# Substitutions in a minibinder against an M1 aminopeptidase domain protein

A tryptophan, flanked by phenylalanines and loops, marked the binding site on the target, a peptidase M1 membrane alanine aminopeptidase domain-containing protein from a Cloacimonadota bacterium.

Target sequence: MNEDRFENLLKDFFRTYKGKDASTEDFKRIVEKHCGENMDWFFNQWIYGTDIPTYKFSYYTSEKPDGKYLINCRVVQEDVPDDFKMYVPLTIKFKGDQFAHLRITVDKPIKEFSFPSPMKPEKIIFNEFNSVLAKVKYVKY

Starting 86-residue binder: MNFRELMDLLYEALRRIENGDNNPLEWFKEQTAGIKSPESKKKAEIVSFFLGFAVKLIEELAKRLGSKKEAARFVYLIVKELEYMM

Backbone model:
Amino acid sequence: MNEDRFENLLKDFFRTYKGKDASTEDFKRIVEKHCGENMDWFFNQWIYGTDIPTYKFSYYTSEKPDGKYLINCRVVQEDVPDDFKMYVPLTIKFKGDQFAHLRITVDKPIKEFSFPSPMKPEKIIFNEFNSVLAKVKYVKY
Amino acid sequence: MNFRELMDLLYEALRRIENGDNNPLEWFKEQTAGIKSPESKKKAEIVSFFLGFAVKLIEELAKRLGSKKEAARFVYLIVKELEYMM
């Protein structure tokens, strides 16, 4: 059974800083170690900054010649700097309580993207369960 | 008590701070006091240490936001996002 990656991060943080006064930068370095990438964008936006994005989400579905579907999405990111970046969860609900989950990167004021789907979506939920700190509005494409 | 259950307690501790609890670490310790397994005790110690860091972060952020309630909610969501990214 594989260990939880977040648990491993917290173990490392504990092991490194038990008995010490860990700073936010110290924690950031542990996070970067376990993510394998620079995390300045996350810490600058959420811990050092206080801007909350507004997302205007819209989509439409196209039927492809093979009878499958293309889901065409547009995300407008407002109330934050143009270089604001967020990984936002997208949930596609299908008939019969079937779900698909994906995560998109929004790193510009307007992001348009498309992805294939074997079934027509019943609806698409942007930022389900308020997984990221954001205001969400569903608009017409 | 496994790691997921301990994280659920951590999230509840953060919600308790949002609702005015001034002793979240003591509350967490009380919720984990019955743990007998050395492995589970170690996991609880790890999560408790992180909760201590989160409380400090809430205090720092509250100064900038002017609201401990808003800071606690913010930190709750930050931790949720970090866990999801892993």

All structures, and every verdict on binding, were computed rather than measured. Each candidate altered the parent sequence, the best binder so far, and its substitutions were dropped unless described as kept.

## F to Y at position 49, E to I at position 81

In binder helix 3, F49 lay against target F13, F14, Y17 and K18; in helix 4, E81 touched target F42. With both substitutions, the binder was predicted to bind as before. Y49 added hydrogen bonds to the target backbone and I81 reached target W46 and V132, so extra contacts did not guarantee a gain.

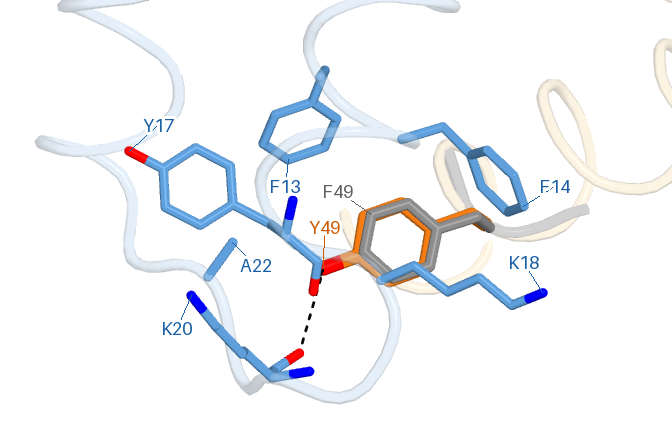
F to Y at position 49 near target F13, F14 and Y17, with the old side chain gray, the new orange and target residues blue. Here and below, any dashes link polar atoms that lie close in one sampled model; some don't hold up in repeat predictions, and the text doesn't count them.

## E to A at position 45, L to F at position 61

In helix 3, E45 touched target F14 and formed a salt bridge with target K18, while L61 grazed target T50. Predicted binding was unaffected. A45 lost the bridge and F61 met target I47, suggesting that the bridge was dispensable or its loss offset.

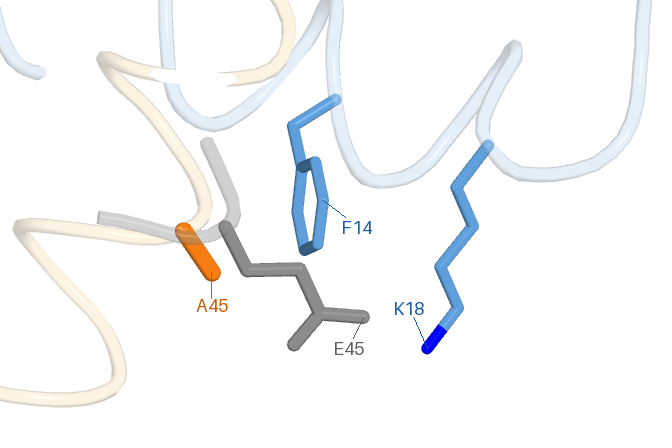
E to A at position 45, with target F14 and K18.

## F to I at position 49, R to W at position 64

F49 occupied its aromatic patch, and R64, further along helix 3, hydrogen-bonded to the backbone of target I47 and Y48. Predicted binding got far worse. No reliable arrangement of the complex emerged, so contacts could not explain the loss or assign it to either substitution.

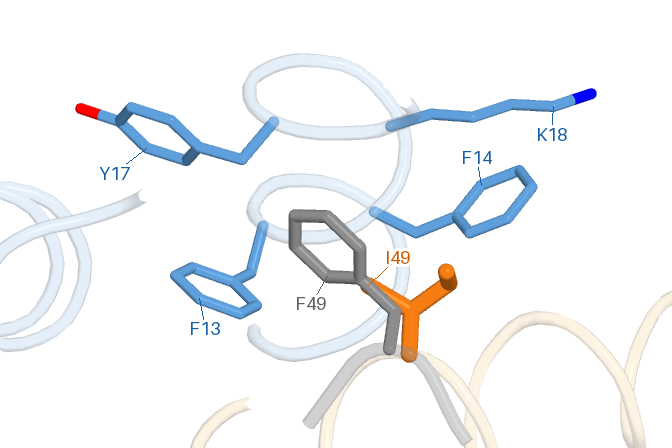
F to I at position 49, with target F13, F14, Y17 and K18.

## F to R at position 74, Y to F at position 84

In helix 4, F74 rested on target W46 and L133, and Y84 on target R103. The modelled complex was likely as tight as the parent's. F84 kept its contact, while R74 bonded to the backbone of target W46, G49 and T50, perhaps compensating for the lost ring.

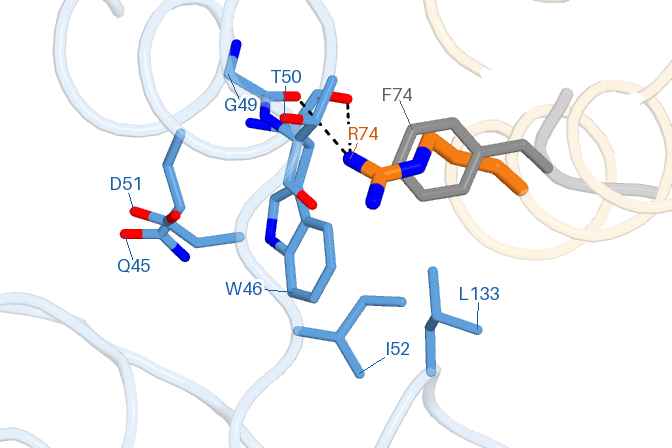
F to R at position 74, with target W46, G49 and T50.

## K to L at position 43, F to Y at position 74

K43, in helix 3, formed a salt bridge with target E7; F74 touched target W46 and L133. This candidate was expected to bind like its parent. L43 retained contact without the charge, and Y74 added backbone hydrogen bonds. The effects may have been small or opposed.

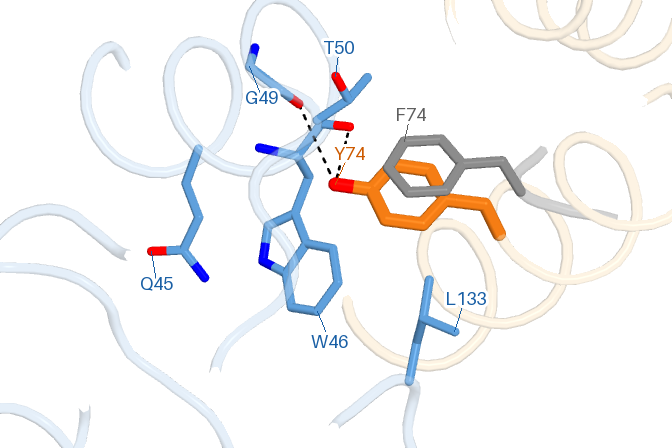
F to Y at position 74, with target W46, G49 and L133.

## L to Q at position 82

L82, in helix 4, nestled against target F27 and F42. The substitution diminished predicted binding. Q82 touched target V31 instead, probably because a polar amide suited those oily rings poorly.

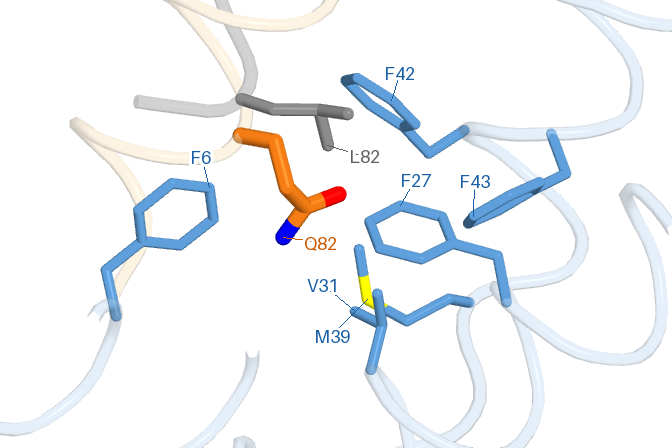
L to Q at position 82, with target F27, V31 and F42.

## E to M at position 60, L to R at position 61

These helix 3 residues only brushed target T24 and T50, respectively. Computed binding stayed where it was. M60 found no stable partner, and R61 bonded to the backbone of target W46, I47 and G49 without evident benefit.

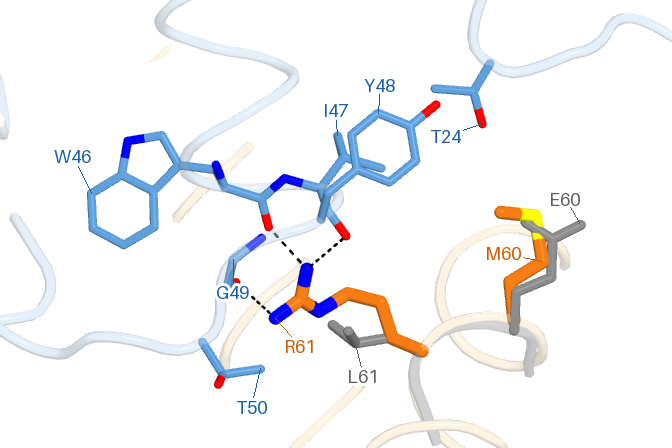
E to M at position 60 and L to R at position 61, with target T24, W46 and I47.

## F to R at position 74, M to L at position 85

F74 leaned on target W46 and L133; M85, late in helix 4, on target M39, W41 and F42. Modelled affinity was likely no different from the parent's. R74 again bonded to backbone, and L85 exchanged target M39 for Y87, plausibly an even hydrophobic trade.

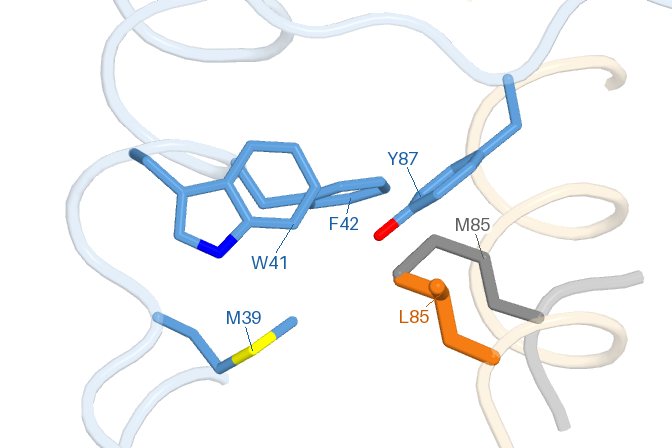
M to L at position 85, with target M39, W41, F42 and Y87.

## L to A at position 57

L57, in helix 3, contacted target I47. Once it was shortened, the binder was predicted to hold as before. A57 made no lasting contact, but binder F53 gained target A22 and S23, possibly compensating.

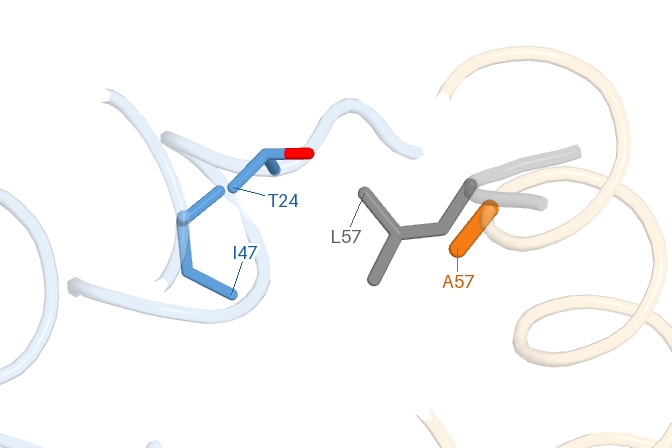
L to A at position 57, with target T24 and I47.

## L to E at position 77, L to Q at position 82

In helix 4, L77 skimmed target S131 and L133, while L82 met target F27 and F42. The pair reduced predicted binding. E77 hardly engaged, and Q82 again left both rings, which probably sufficed to explain the decline.

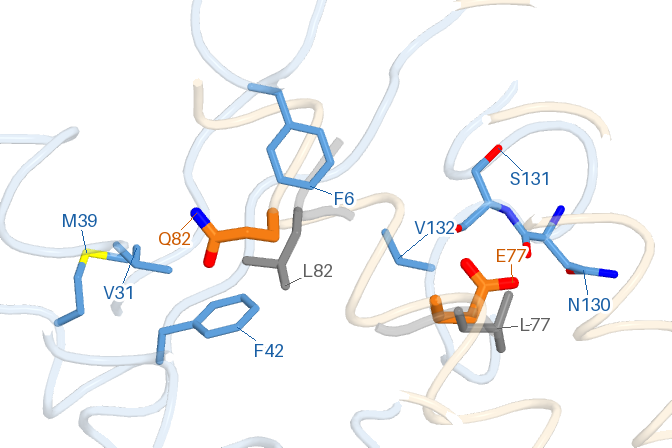
L to E at position 77 and L to Q at position 82, with target V31, F42 and S131.

## L to Y at position 77, M to L at position 85

L77 scarcely reached the target loop around S131; M85 touched target M39, W41 and F42. Predicted binding got better, and this candidate became the parent sequence. Y77 bonded to the backbone of target N130 and lay along target S131, V132 and L133, while L85 repeated its earlier trade. Tyrosine's reach was a plausible cause, although neither substitution was tested alone.

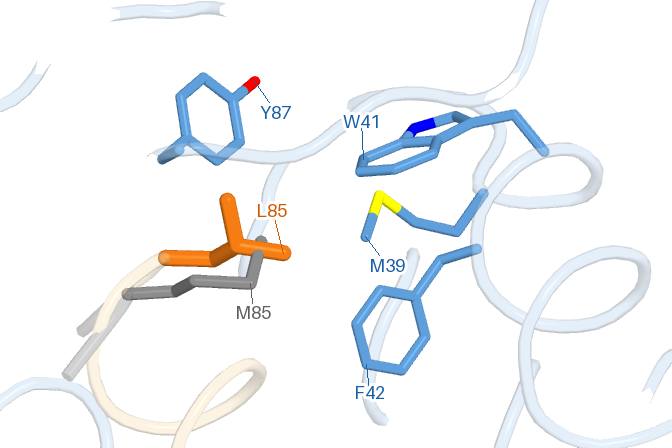
M to L at position 85, with target W41, F42 and Y87.

## F to M at position 3, Y to R at position 77

F3, in helix 1, covered target D4, F6, E7 and L10, and Y77 lined the target's N130 loop. The modelled complex was likely looser than the parent's. M3 kept only target E7; R77 kept the hydrogen bond but lost target S131 and V132. Reduced packing at either position could have been responsible.

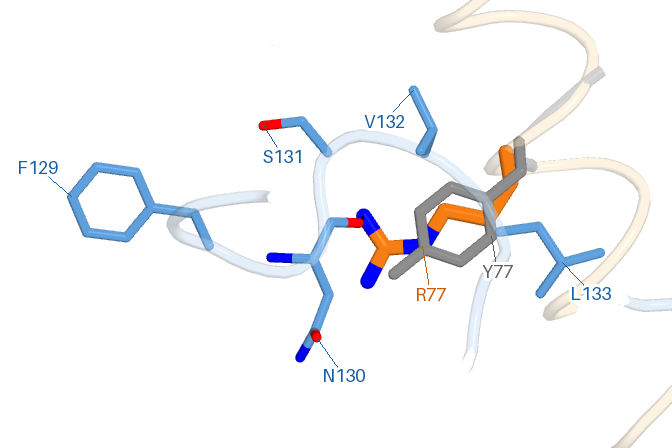
Y to R at position 77, with target N130, S131, V132 and L133.

## E to Y at position 81

E81 rested against target F42. With tyrosine there, the binder was predicted to bind more loosely. Y81 contacted target W41, F42, W46, M86 and L133 and bonded to the backbone of target Y87. However, binder Y77 lost its hydrogen bond and binder Y84 left target Y87, so disturbed neighbours may have outweighed the gains.

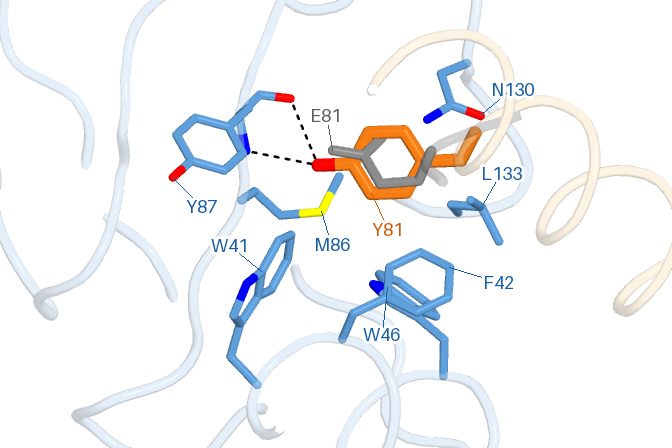
E to Y at position 81, with target W41, F42, W46 and Y87.

## K to Y at position 56

K56, in helix 3, paired with the charge of target D21 and bonded to the backbone of target A22. The substitution left predicted binding unchanged. Y56 made only glancing contact, suggesting that these polar links contributed little overall.

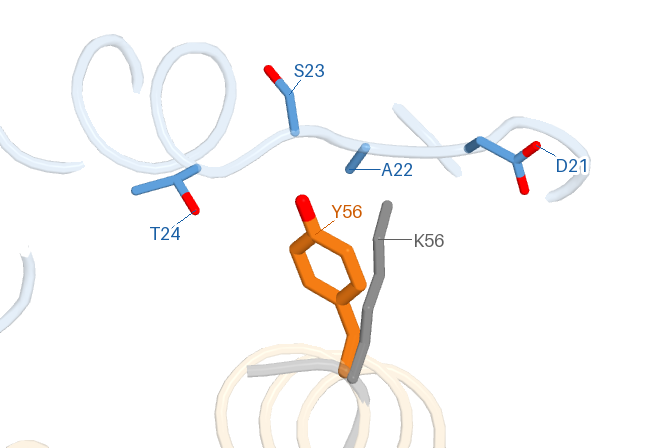
K to Y at position 56, with target D21, A22 and T24.

## F to N at position 3, E to Y at position 81

F3 still covered target D4, F6, E7 and L10, and E81 touched target F42. Computed binding improved, and both substitutions entered the parent sequence. N3 touched only target E7. Y81 again bonded to target Y87, now also packing against it and target V132, while binder V79 gained target F6 and binder K80 bonded to the backbone of target F129. Since Y81 alone had been unfavorable, the smaller N3 may have let helix 4 settle differently, though N3 was never tested alone.

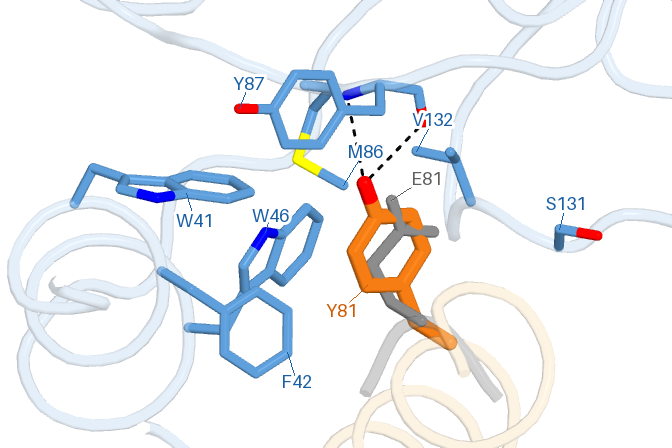
E to Y at position 81, with target W41, F42, Y87 and V132.

## F to R at position 74

F74 now contacted target W46, T50, I52 and L133. The modelled complex was likely tighter, making this candidate the parent sequence. R74 lay against target W46 and T50 and bonded to the backbone of target Q45, W46, G49, T50 and D51. Arginine donates hydrogen bonds, which probably suited the free carbonyls where this target helix ended. Its earlier neutral showings involved another parent and accompanying substitutions, so context apparently mattered.

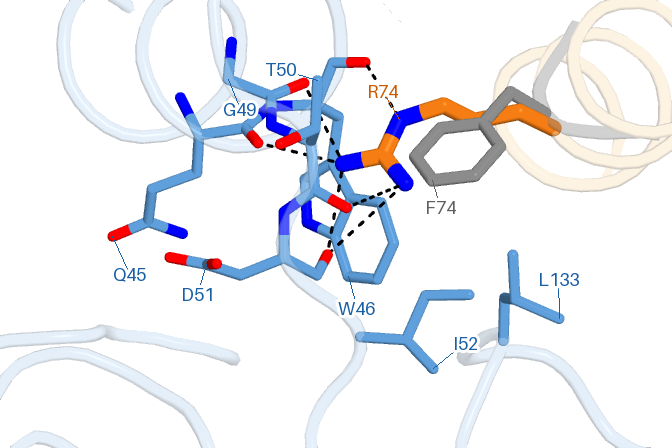
F to R at position 74, with target Q45, W46, G49, T50 and D51.

## F to L at position 50

F50, in helix 3, sat against target L10, F13 and F27. With leucine, the binder was expected to bind as before. L50 kept only target L10, and binder K43 lost its salt bridge; the contacts did not explain this tolerance.

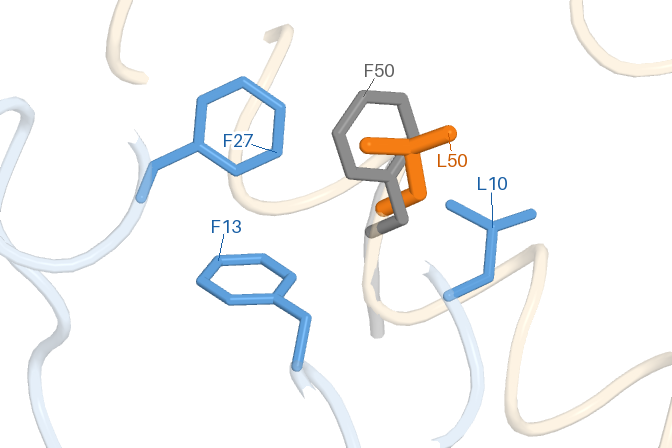
F to L at position 50, with target L10, F13 and F27.

## K to Y at position 43, R to M at position 74

K43 paired with target E7, and R74 held its backbone network. Predicted binding was greatly diminished. Y43 touched target E7 and K11, while M74 barely reached the target. Methionine's side chain cannot donate hydrogen bonds, a likely contributor, but the effect of Y43 was not separated.

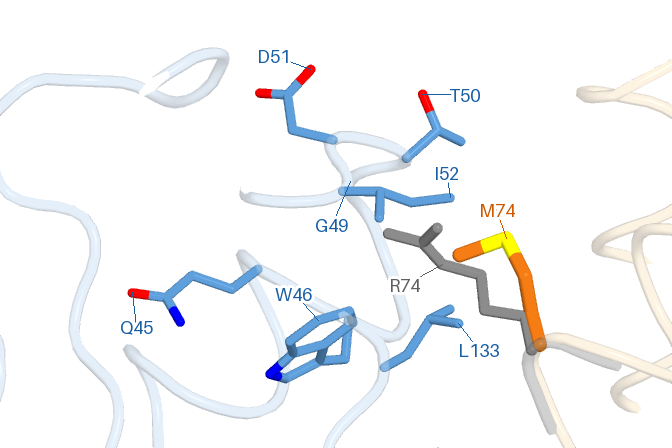
R to M at position 74, with target W46, G49 and T50.

## What the target wanted from a binder

The best design carried F to N at position 3, F to R at position 74, L to Y at position 77, E to Y at position 81 and M to L at position 85. It was predicted to bind far better than the start, through a confidently modelled interface.

Final sequence: MNNRELMDLLYEALRRIENGDNNPLEWFKEQTAGIKSPESKKKAEIVSFFLGFAVKLIEELAKRLGSKKEAARRVYYIVKYLEYLM

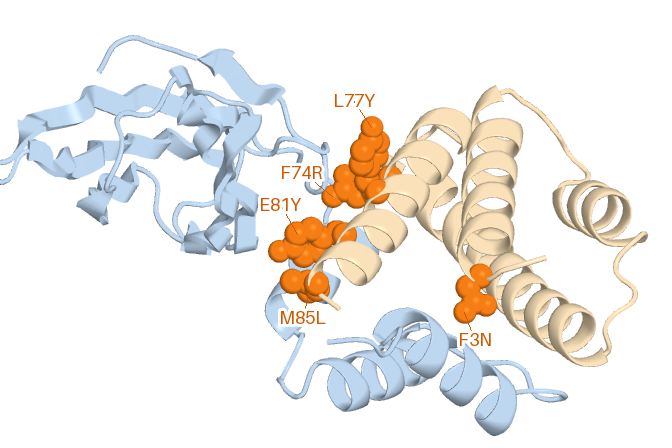
The final complex, with the target pale blue, the binder pale orange and substituted side chains as orange spheres.

The predictions favored a hydrophobic core, with binder I46, F49, F53, I78 and L82 against the target's aromatic helices, although I46, F53 and I78 were never varied. Around it, they favored long side chains reaching the target's backbone and loops: arginine at 74, tyrosine at 77 alongside leucine at 85, and tyrosine at 81 when paired with asparagine at 3. Binder positions 45, 50, 56, 57, 60 and 61 tolerated the changes tried.

They disfavored glutamine at 82, tyrosine at 81 alone, and methionine at 3 with arginine at 77. The largest predicted losses followed isoleucine at 49 with tryptophan at 64, and tyrosine at 43 with methionine at 74, which argued for keeping a ring at 49 and both arginines.